User: My target is a DUF86 domain-containing protein from Pseudomonadota: MADEHDRPDLTQVQREALVKMLYDAFVLIRSPGYQYFWDKPEDWNDLAKVQAAVNHLVAFGEALHNIPARLYQGDFDFAFHKAKIARYVGMNPLLADFITQLEEIEAMGESGDSHAPKAGD

My starting minibinder has 63 residues: SPMSRKEQAKEVIFVLLEAFFSTNLSDDDLDALFDLGKKFAKEGELTEDDLERLEEIREKLSQ

Predicted complex (target, then binder):
């Protein structure tokens, strides 16, 4: 009866917001990837901090790596990605912002009708 | 000569950063990359075989 492959298409606004979220993630991991080492250049000599930075990046990758592919394939699912990211927030707390962003983007599609002009305006 | 732990870390970080939005890696390659990253994060060092695997992944990203 209901078809698991028959999920609603993302709106253009949602698609643009997801692309921006991914761009911001790209900027974050490249700039903050250097941020793990920039505040104290000697931190490259502190193996424990370097190991923590690597663990931080692995959590980021495991949490987010399949979002671009699922957007491309047309099978993106907000609940799936929020649940996947949540598994890694303990390892990389910055990932909590991405759960919040996904909730906001999901709401854009559900509240699209509430954006319609009021009757008589 | 063997890579220092700092050089290994830089290589792992570089490959992770390049892989996050790449379409050139299979799921098996991504799993291997994440496993290599976890191993380095836990142990602070990769074996010669690990480093060869990491380089193979890096080469695929360059295509």
């Amino acid at each position: 009866m209901a078809d698991e492959h028959d999920r609603p298409d993302l709106t253009q606004v949602q698609r643009e917001a997801l692309v921006k979220m991914l761009y911001d993630a790209f900027v974050l991991i490249r700039s903050p990837g250097y941020q793990y080492f920039w505040d104290k250049p000697e931190d490259w000599n502190d193996l424990a901090k370097v190991q923590a930075a690597v663990n931080h990046l692995v959590a980021f990758g495991e949490a987010l790596h399949n979002i671009p592919a699922r957007l491309y394939q047309g099978d993106f699912d907000f609940a799936f990605h929020k649940a996947k990211i949540a598994r890694y927030v303990g390892m990389n707390p910055l990932l909590a912002d991405f759960i919040t962003q996904l909730e906001e983007i999901e709401a854009m599609g559900e509240s699209g009708d509430s954006h319609a002009p009021k009757a008589g305006d | 000569s063997p890579m220092s732990r700092k050089e290994q870390a830089k290589e792992v970080i570089f490959v992770l950063l390049e892989a996050f939005f790449s379409t050139n890696l299979s799921d098996d390659d991504l799993d291997a990359l994440f496993d290599l990253g976890k191993k380095f994060a836990k142990e602070g060092e990769l074996t010669e075989d690990d480093l060869e695997r990491l380089e193979e992944i890096r080469e695929k990203l360059s295509q």

How does it sit?

Model: All structures and binding effects here are computed predictions, not laboratory measurements. The binder's first helix lays V12, I13, L16 and L17 across target V54, L57, V58 and I29. Its loop residues F20 and F21 cover a hydrophobic patch around target F26 and F60, and its second helix follows target Q51 to H65.

User: Binder I13 touches target W44, V54 and L57, E18 pairs with target R30, and F34 spans target V58 to H65. Should I worry about I13→G, E18→D and F34→L?

Model: Yes, predicted binding worsens greatly, and no reliable pose emerges. Glycine may remove hydrophobic packing and loosen the helix, but the changes aren't separated. The start remains the current lead.

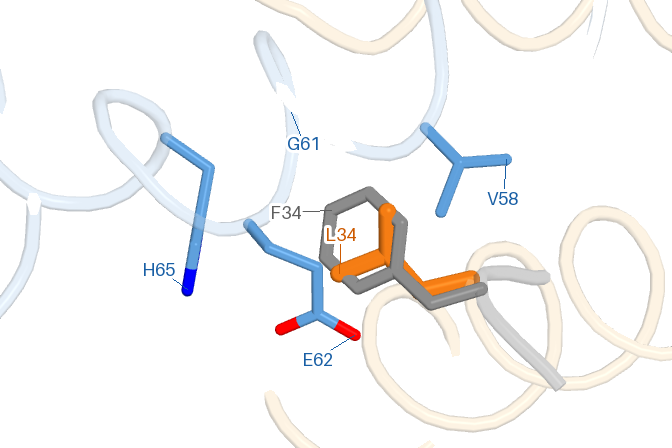
F34→L near target V58, E62 and H65, with the old side chain gray, the new orange and the target blue. In every panel, a dashed line is a polar contact in that particular model; the description keeps to bonds found in a majority of the models.

User: Binder F20 meets target I29, L57, F60 and G61; F21 meets target L22, F26 and P68. Would F20→L with F21→H make a poorer binder?

Model: Yes, a poorer one is predicted. L20 reaches target F26 and G61, and H21 target F26 and R30, probably leaving hydrophobic surface uncovered.

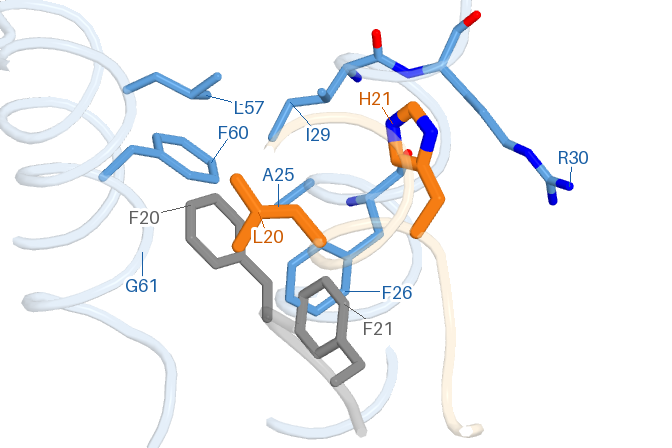
F20→L and F21→H near target F26, R30 and G61.

User: Binder A9 grazes target V50, a turn from I13 on target V54. Should A9→F and I13→F go into affinity maturation?

Model: No, they severely undermine modelled binding. The binder's placement becomes uncertain; perhaps the rings overcrowd this face.

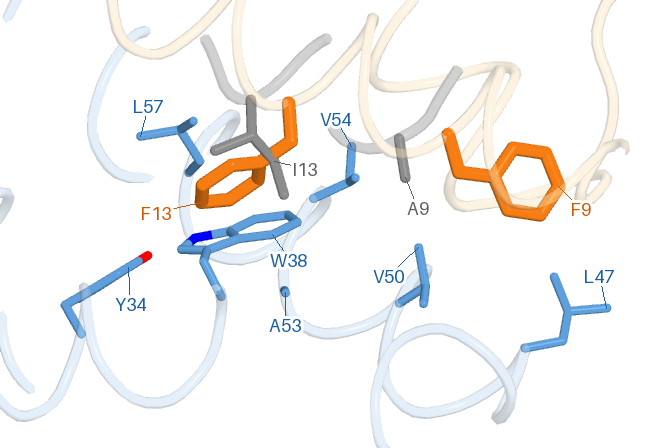
A9→F and I13→F near target V50, V54 and L57.

User: Binder K6 touches target W44 and N45, L17 meets target I29 and R30, and L30 brushes target H65. Characterise K6→I, L17→I and L30→Y.

Model: Improved predicted binding, making this design the current lead. I6 keeps target W44, I17 adds target W38 and L57, and Y30 rests on target H65. Binder F20 trades target L57 for A25, F26 and L64. Broader packing may explain the joint gain.

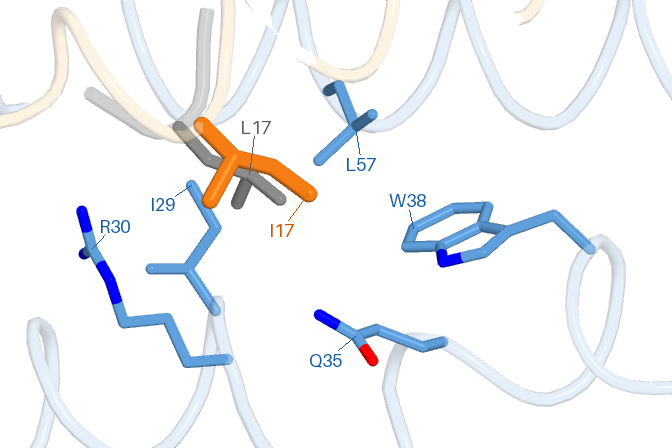
L17→I near target I29, R30, W38 and L57.

User: Binder I6 touches target W44, F20 covers its patch, and A41 meets target Q51 and N55. Do I6→F, F20→Y and A41→Y favour binding?

Model: They are predicted to disfavour it. F6 and Y41 touch more of the target, but Y20 loses target F60 and G61. Its hydroxyl may suit that nonpolar patch poorly.

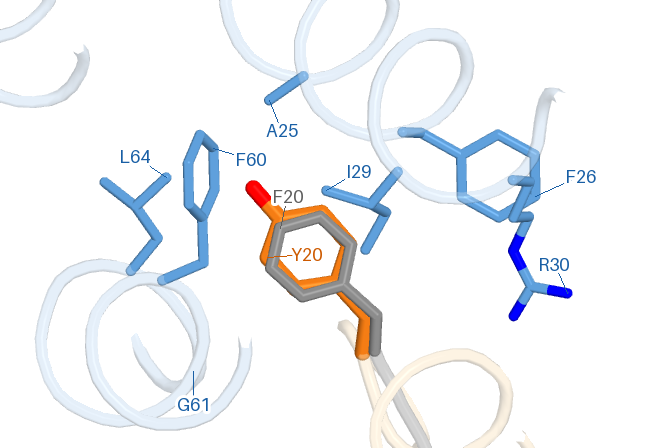
F20→Y near target F26, F60 and G61.

User: Binder I17 meets target I29, R30 and L57, F20 covers target F60, and K42 skims target Q51. Could I17→D, F20→N and K42→P wreck binding?

Model: Yes, expected binding falls sharply. D17 forms a salt bridge with target R30, but N20 and P42 make only glancing contact. Lost hydrophobic packing is a likely cause, and proline may strain the helix.

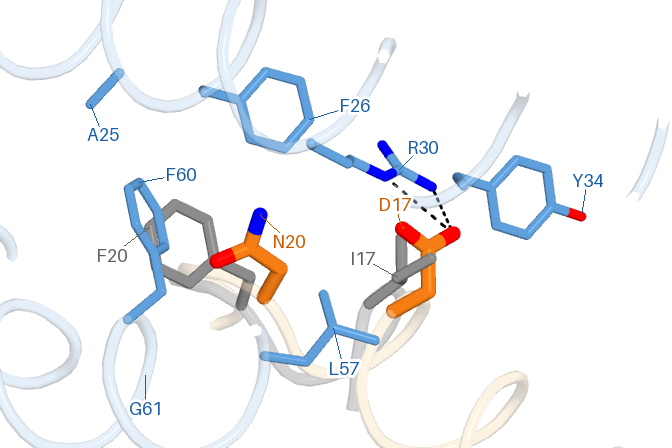
I17→D and F20→N near target F26, R30 and F60.

User: Binder A9 grazes target W44 and V50, while D27 has no stable partner. Would A9→G and D27→E weaken binding?

Model: No, stronger binding is predicted, and this becomes the current lead. E27 hydrogen-bonds to target H65, plausibly through its longer reach, while G9 skims target V50 and V54. Binder I6 shifts from target W44 to N45 and D46, and F40 gains target L47. Either change could be responsible.

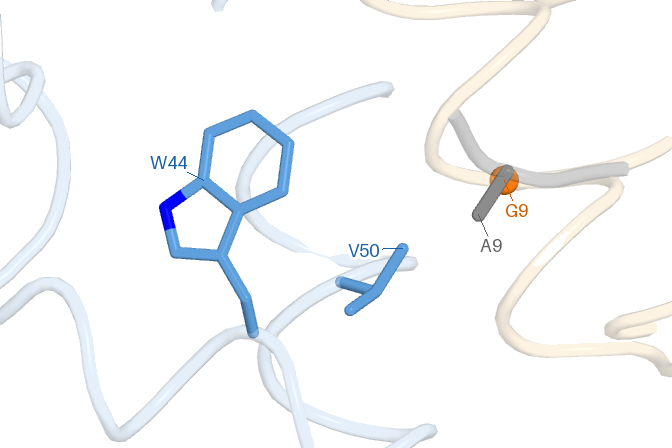
A9→G near target W44 and V50.

User: Binder K10 lies on target W44, and A41 on target Q51 and N55. Are K10→A and A41→L worth including?

Model: No, they reduce computed binding. Those contacts persist and L41 adds target V54, but binder F34 loses target V58. The bulkier leucine may displace the second helix.

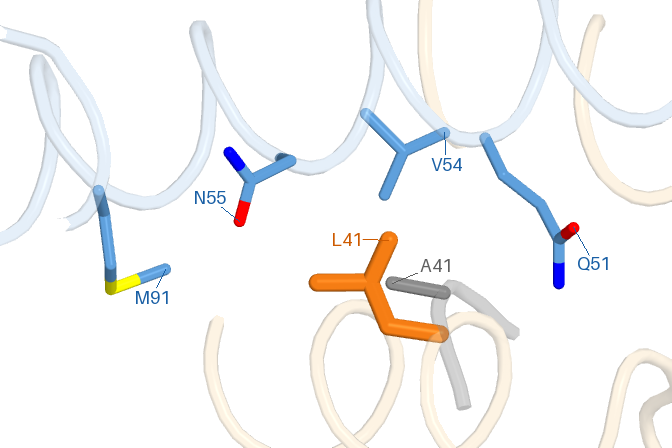
A41→L near target Q51, V54 and N55.

User: With binder K10 on target W44 and E27 bonded to target H65, what comes of K10→L and E27→N?

Model: Impaired binding is predicted. L10 keeps its partner, but N27 loses the hydrogen bond, perhaps being too short. Binder F21 also leaves target A25 and F26.

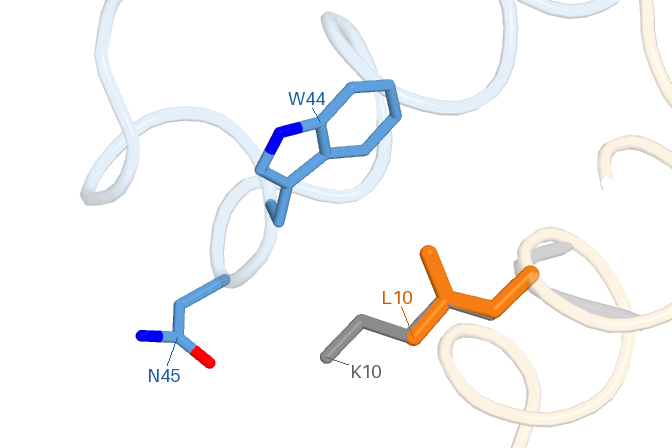
K10→L near target W44 and N45.

User: Binder R5 touches target L47, and L16 target L57 and V58. Do R5→I and L16→F help or hinder?

Model: They hinder modelled binding. Both keep their partners, but binder I6 loses target N45 and D46, and I17 loses target L57. The ring may push the helix outward.

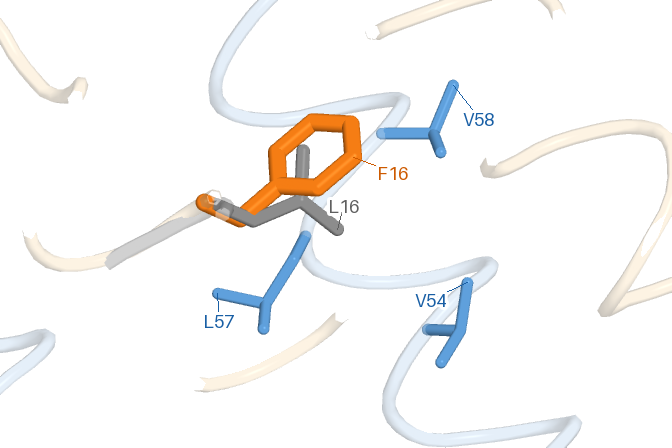
L16→F near target V54, L57 and V58.

User: Binder R5 and I6 cover target N45, D46 and L47; E52 has no lasting contact. Are R5→P, I6→V and E52→D a concern?

Model: No, predicted binding is about the same, so the current lead stays. P5 keeps target L47, V6 keeps target N45 and L47, and D52 remains unengaged. The helix's beginning seems tolerant.

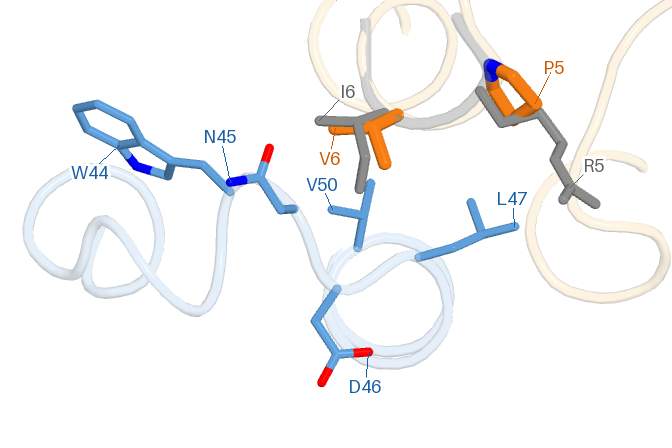
R5→P and I6→V near target N45 and L47.

User: Binder I6 spans target N45 to L47, E18 now only brushes target R30, and F34 spans target V58 to H65. Would I6→Y, E18→Q and F34→Y bind less well?

Model: No, about as well in the prediction. Y6 adds target W44, Q18 stays peripheral, and Y34 hydrogen-bonds to target G61's backbone. The extra contacts bring no evident gain, and the changes aren't kept.

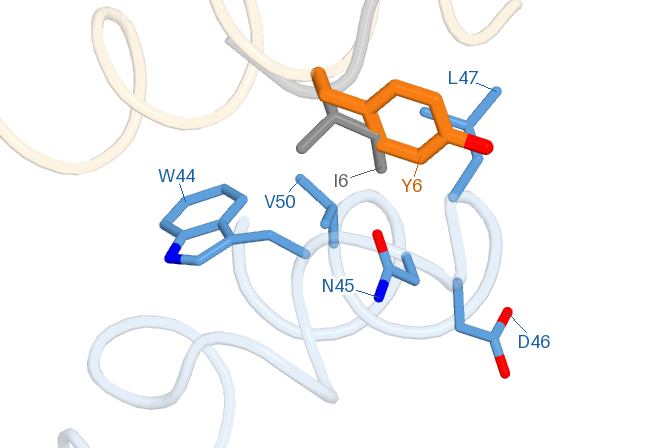
I6→Y near target W44, N45 and L47.

User: Binder I17 meets target I29, R30 and L57, while E27 and Y30 hold target H65. Should I17→W, E27→F and Y30→H go forward?

Model: No, computed binding drops steeply. W17 hydrogen-bonds to target I29's backbone but loses L57, F27 moves to target A69, and H30 scarcely reaches target H65. Loosening both sites probably contributes.

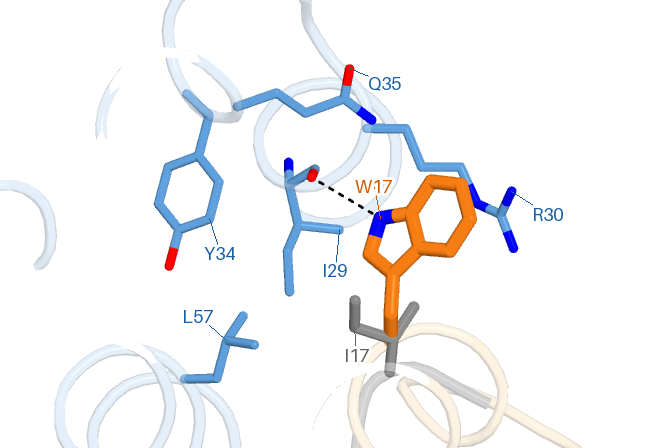
I17→W near target I29, R30 and L57.

User: Binder K10 rests on target W44, and L16 on target L57 and V58. How would you describe K10→F with L16→Y?

Model: Greatly impaired predicted binding. Both retain their partners and Y16 adds target G61, but binder I13 loses target W44 and I17 its backbone bond to target R30. Again, rings may unseat the helix.

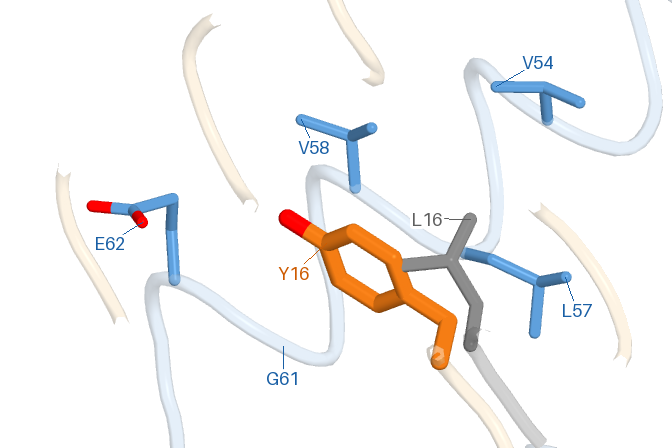
L16→Y near target L57, V58 and G61.

User: Binder F20 covers the patch around target F26 and F60; F34 touches target V58, G61, E62 and H65. Which way do F20→V and F34→H move binding?

Model: Neither way appreciably, the prediction suggests, so the current lead stands. V20 keeps only target F60, and H34 target G61 and E62. The contacts don't explain this tolerance.

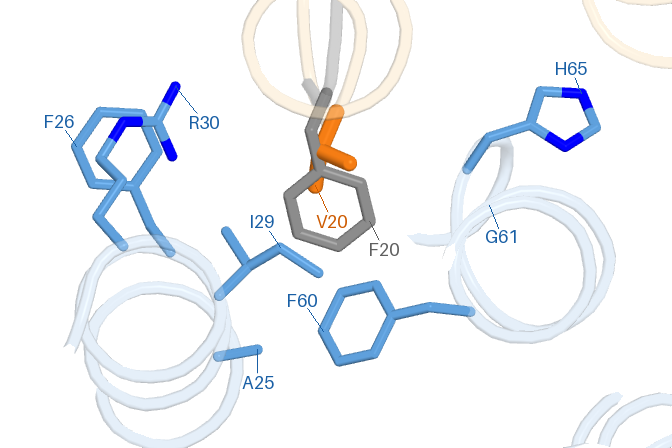
F20→V near target F26, I29 and F60.

User: Binder K10 touches target W44, F21 the patch around target L22 and P68, and F40 target L47, V50, Q51 and V54. Should K10→F, F21→M and F40→R worry me?

Model: Yes, much weaker binding is expected. F10 adds target W38 and V50, but M21 keeps only target L22 and P68, and R40 hardly engages. Its charge probably suits that largely nonpolar surface badly.

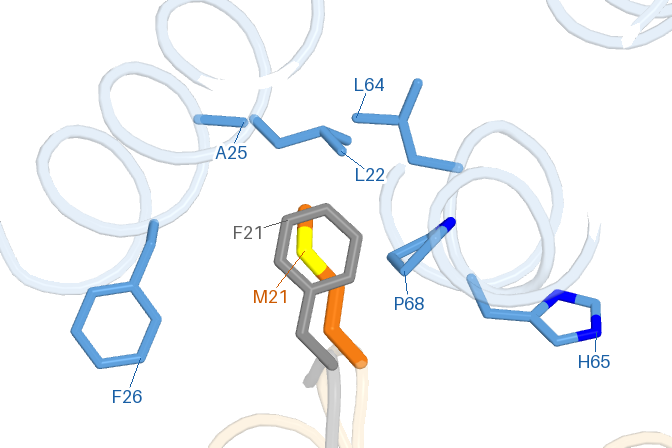
F21→M near target L22, F26 and P68.

User: Binder P2 has no regular partner, Y30 lies on target H65, and K42 skims target Q51. Would P2→G, Y30→H and K42→E give a poorer binder?

Model: No, a comparable one is predicted, and the current lead is retained. H30 still lies on target H65, while G2 and E42 stay marginal. That may explain the tolerance, although some packing elsewhere is lost.

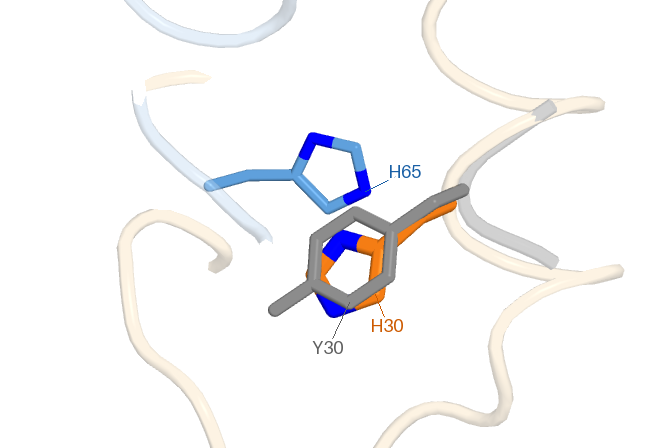
Y30→H near target H65.

User: Binder I17 meets target I29, R30 and L57; E43 and G44 graze target Q51. Do I17→D, E43→F and G44→Q belong in affinity maturation?

Model: No, modelled binding suffers badly. Q44 hydrogen-bonds to target Q51, F43 finds no partner, and D17 again exchanges packing for a salt bridge with target R30, apparently a poor trade.

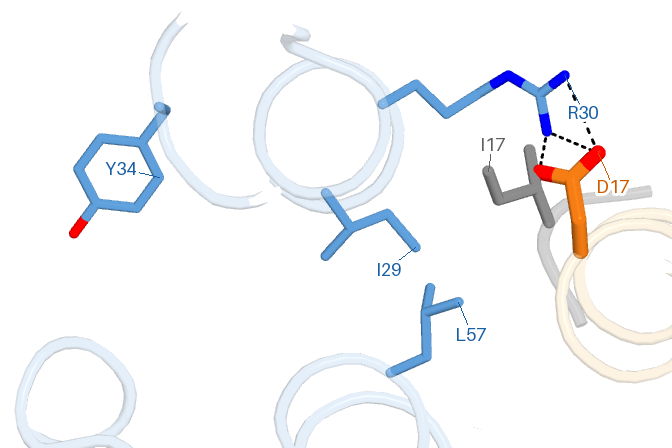
I17→D near target I29, R30 and L57.

User: Which design is best overall?

Model: The one carrying K6→I, A9→G, L17→I, D27→E and L30→Y, confidently placed and predicted to bind far better than the start: SPMSRIEQGKEVIFVLIEAFFSTNLSEDDYDALFDLGKKFAKEGELTEDDLERLEEIREKLSQ

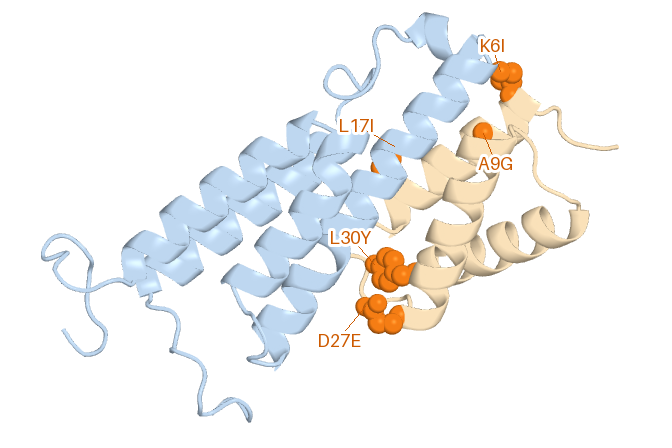
The final complex, with the target pale blue, the binder pale orange and changed side chains as orange spheres.

User: What does this target want from a binder?

Model: The predictions favour aliphatic side chains at binder 13, 16 and 17 around target L57, with phenylalanines at 21 and 40 on the flanking hydrophobic patches. They also favour a small residue at 9, plus glutamate at 27 and a ring at 30 facing target H65. Binder 6 and 34 accept some variety, and 20 tolerates valine alongside H34.

They disfavour rings at binder 9, 13 and 16, aspartate or tryptophan at 17, arginine at 40, and replacing K10. Because every design combines changes, each preference remains an inference.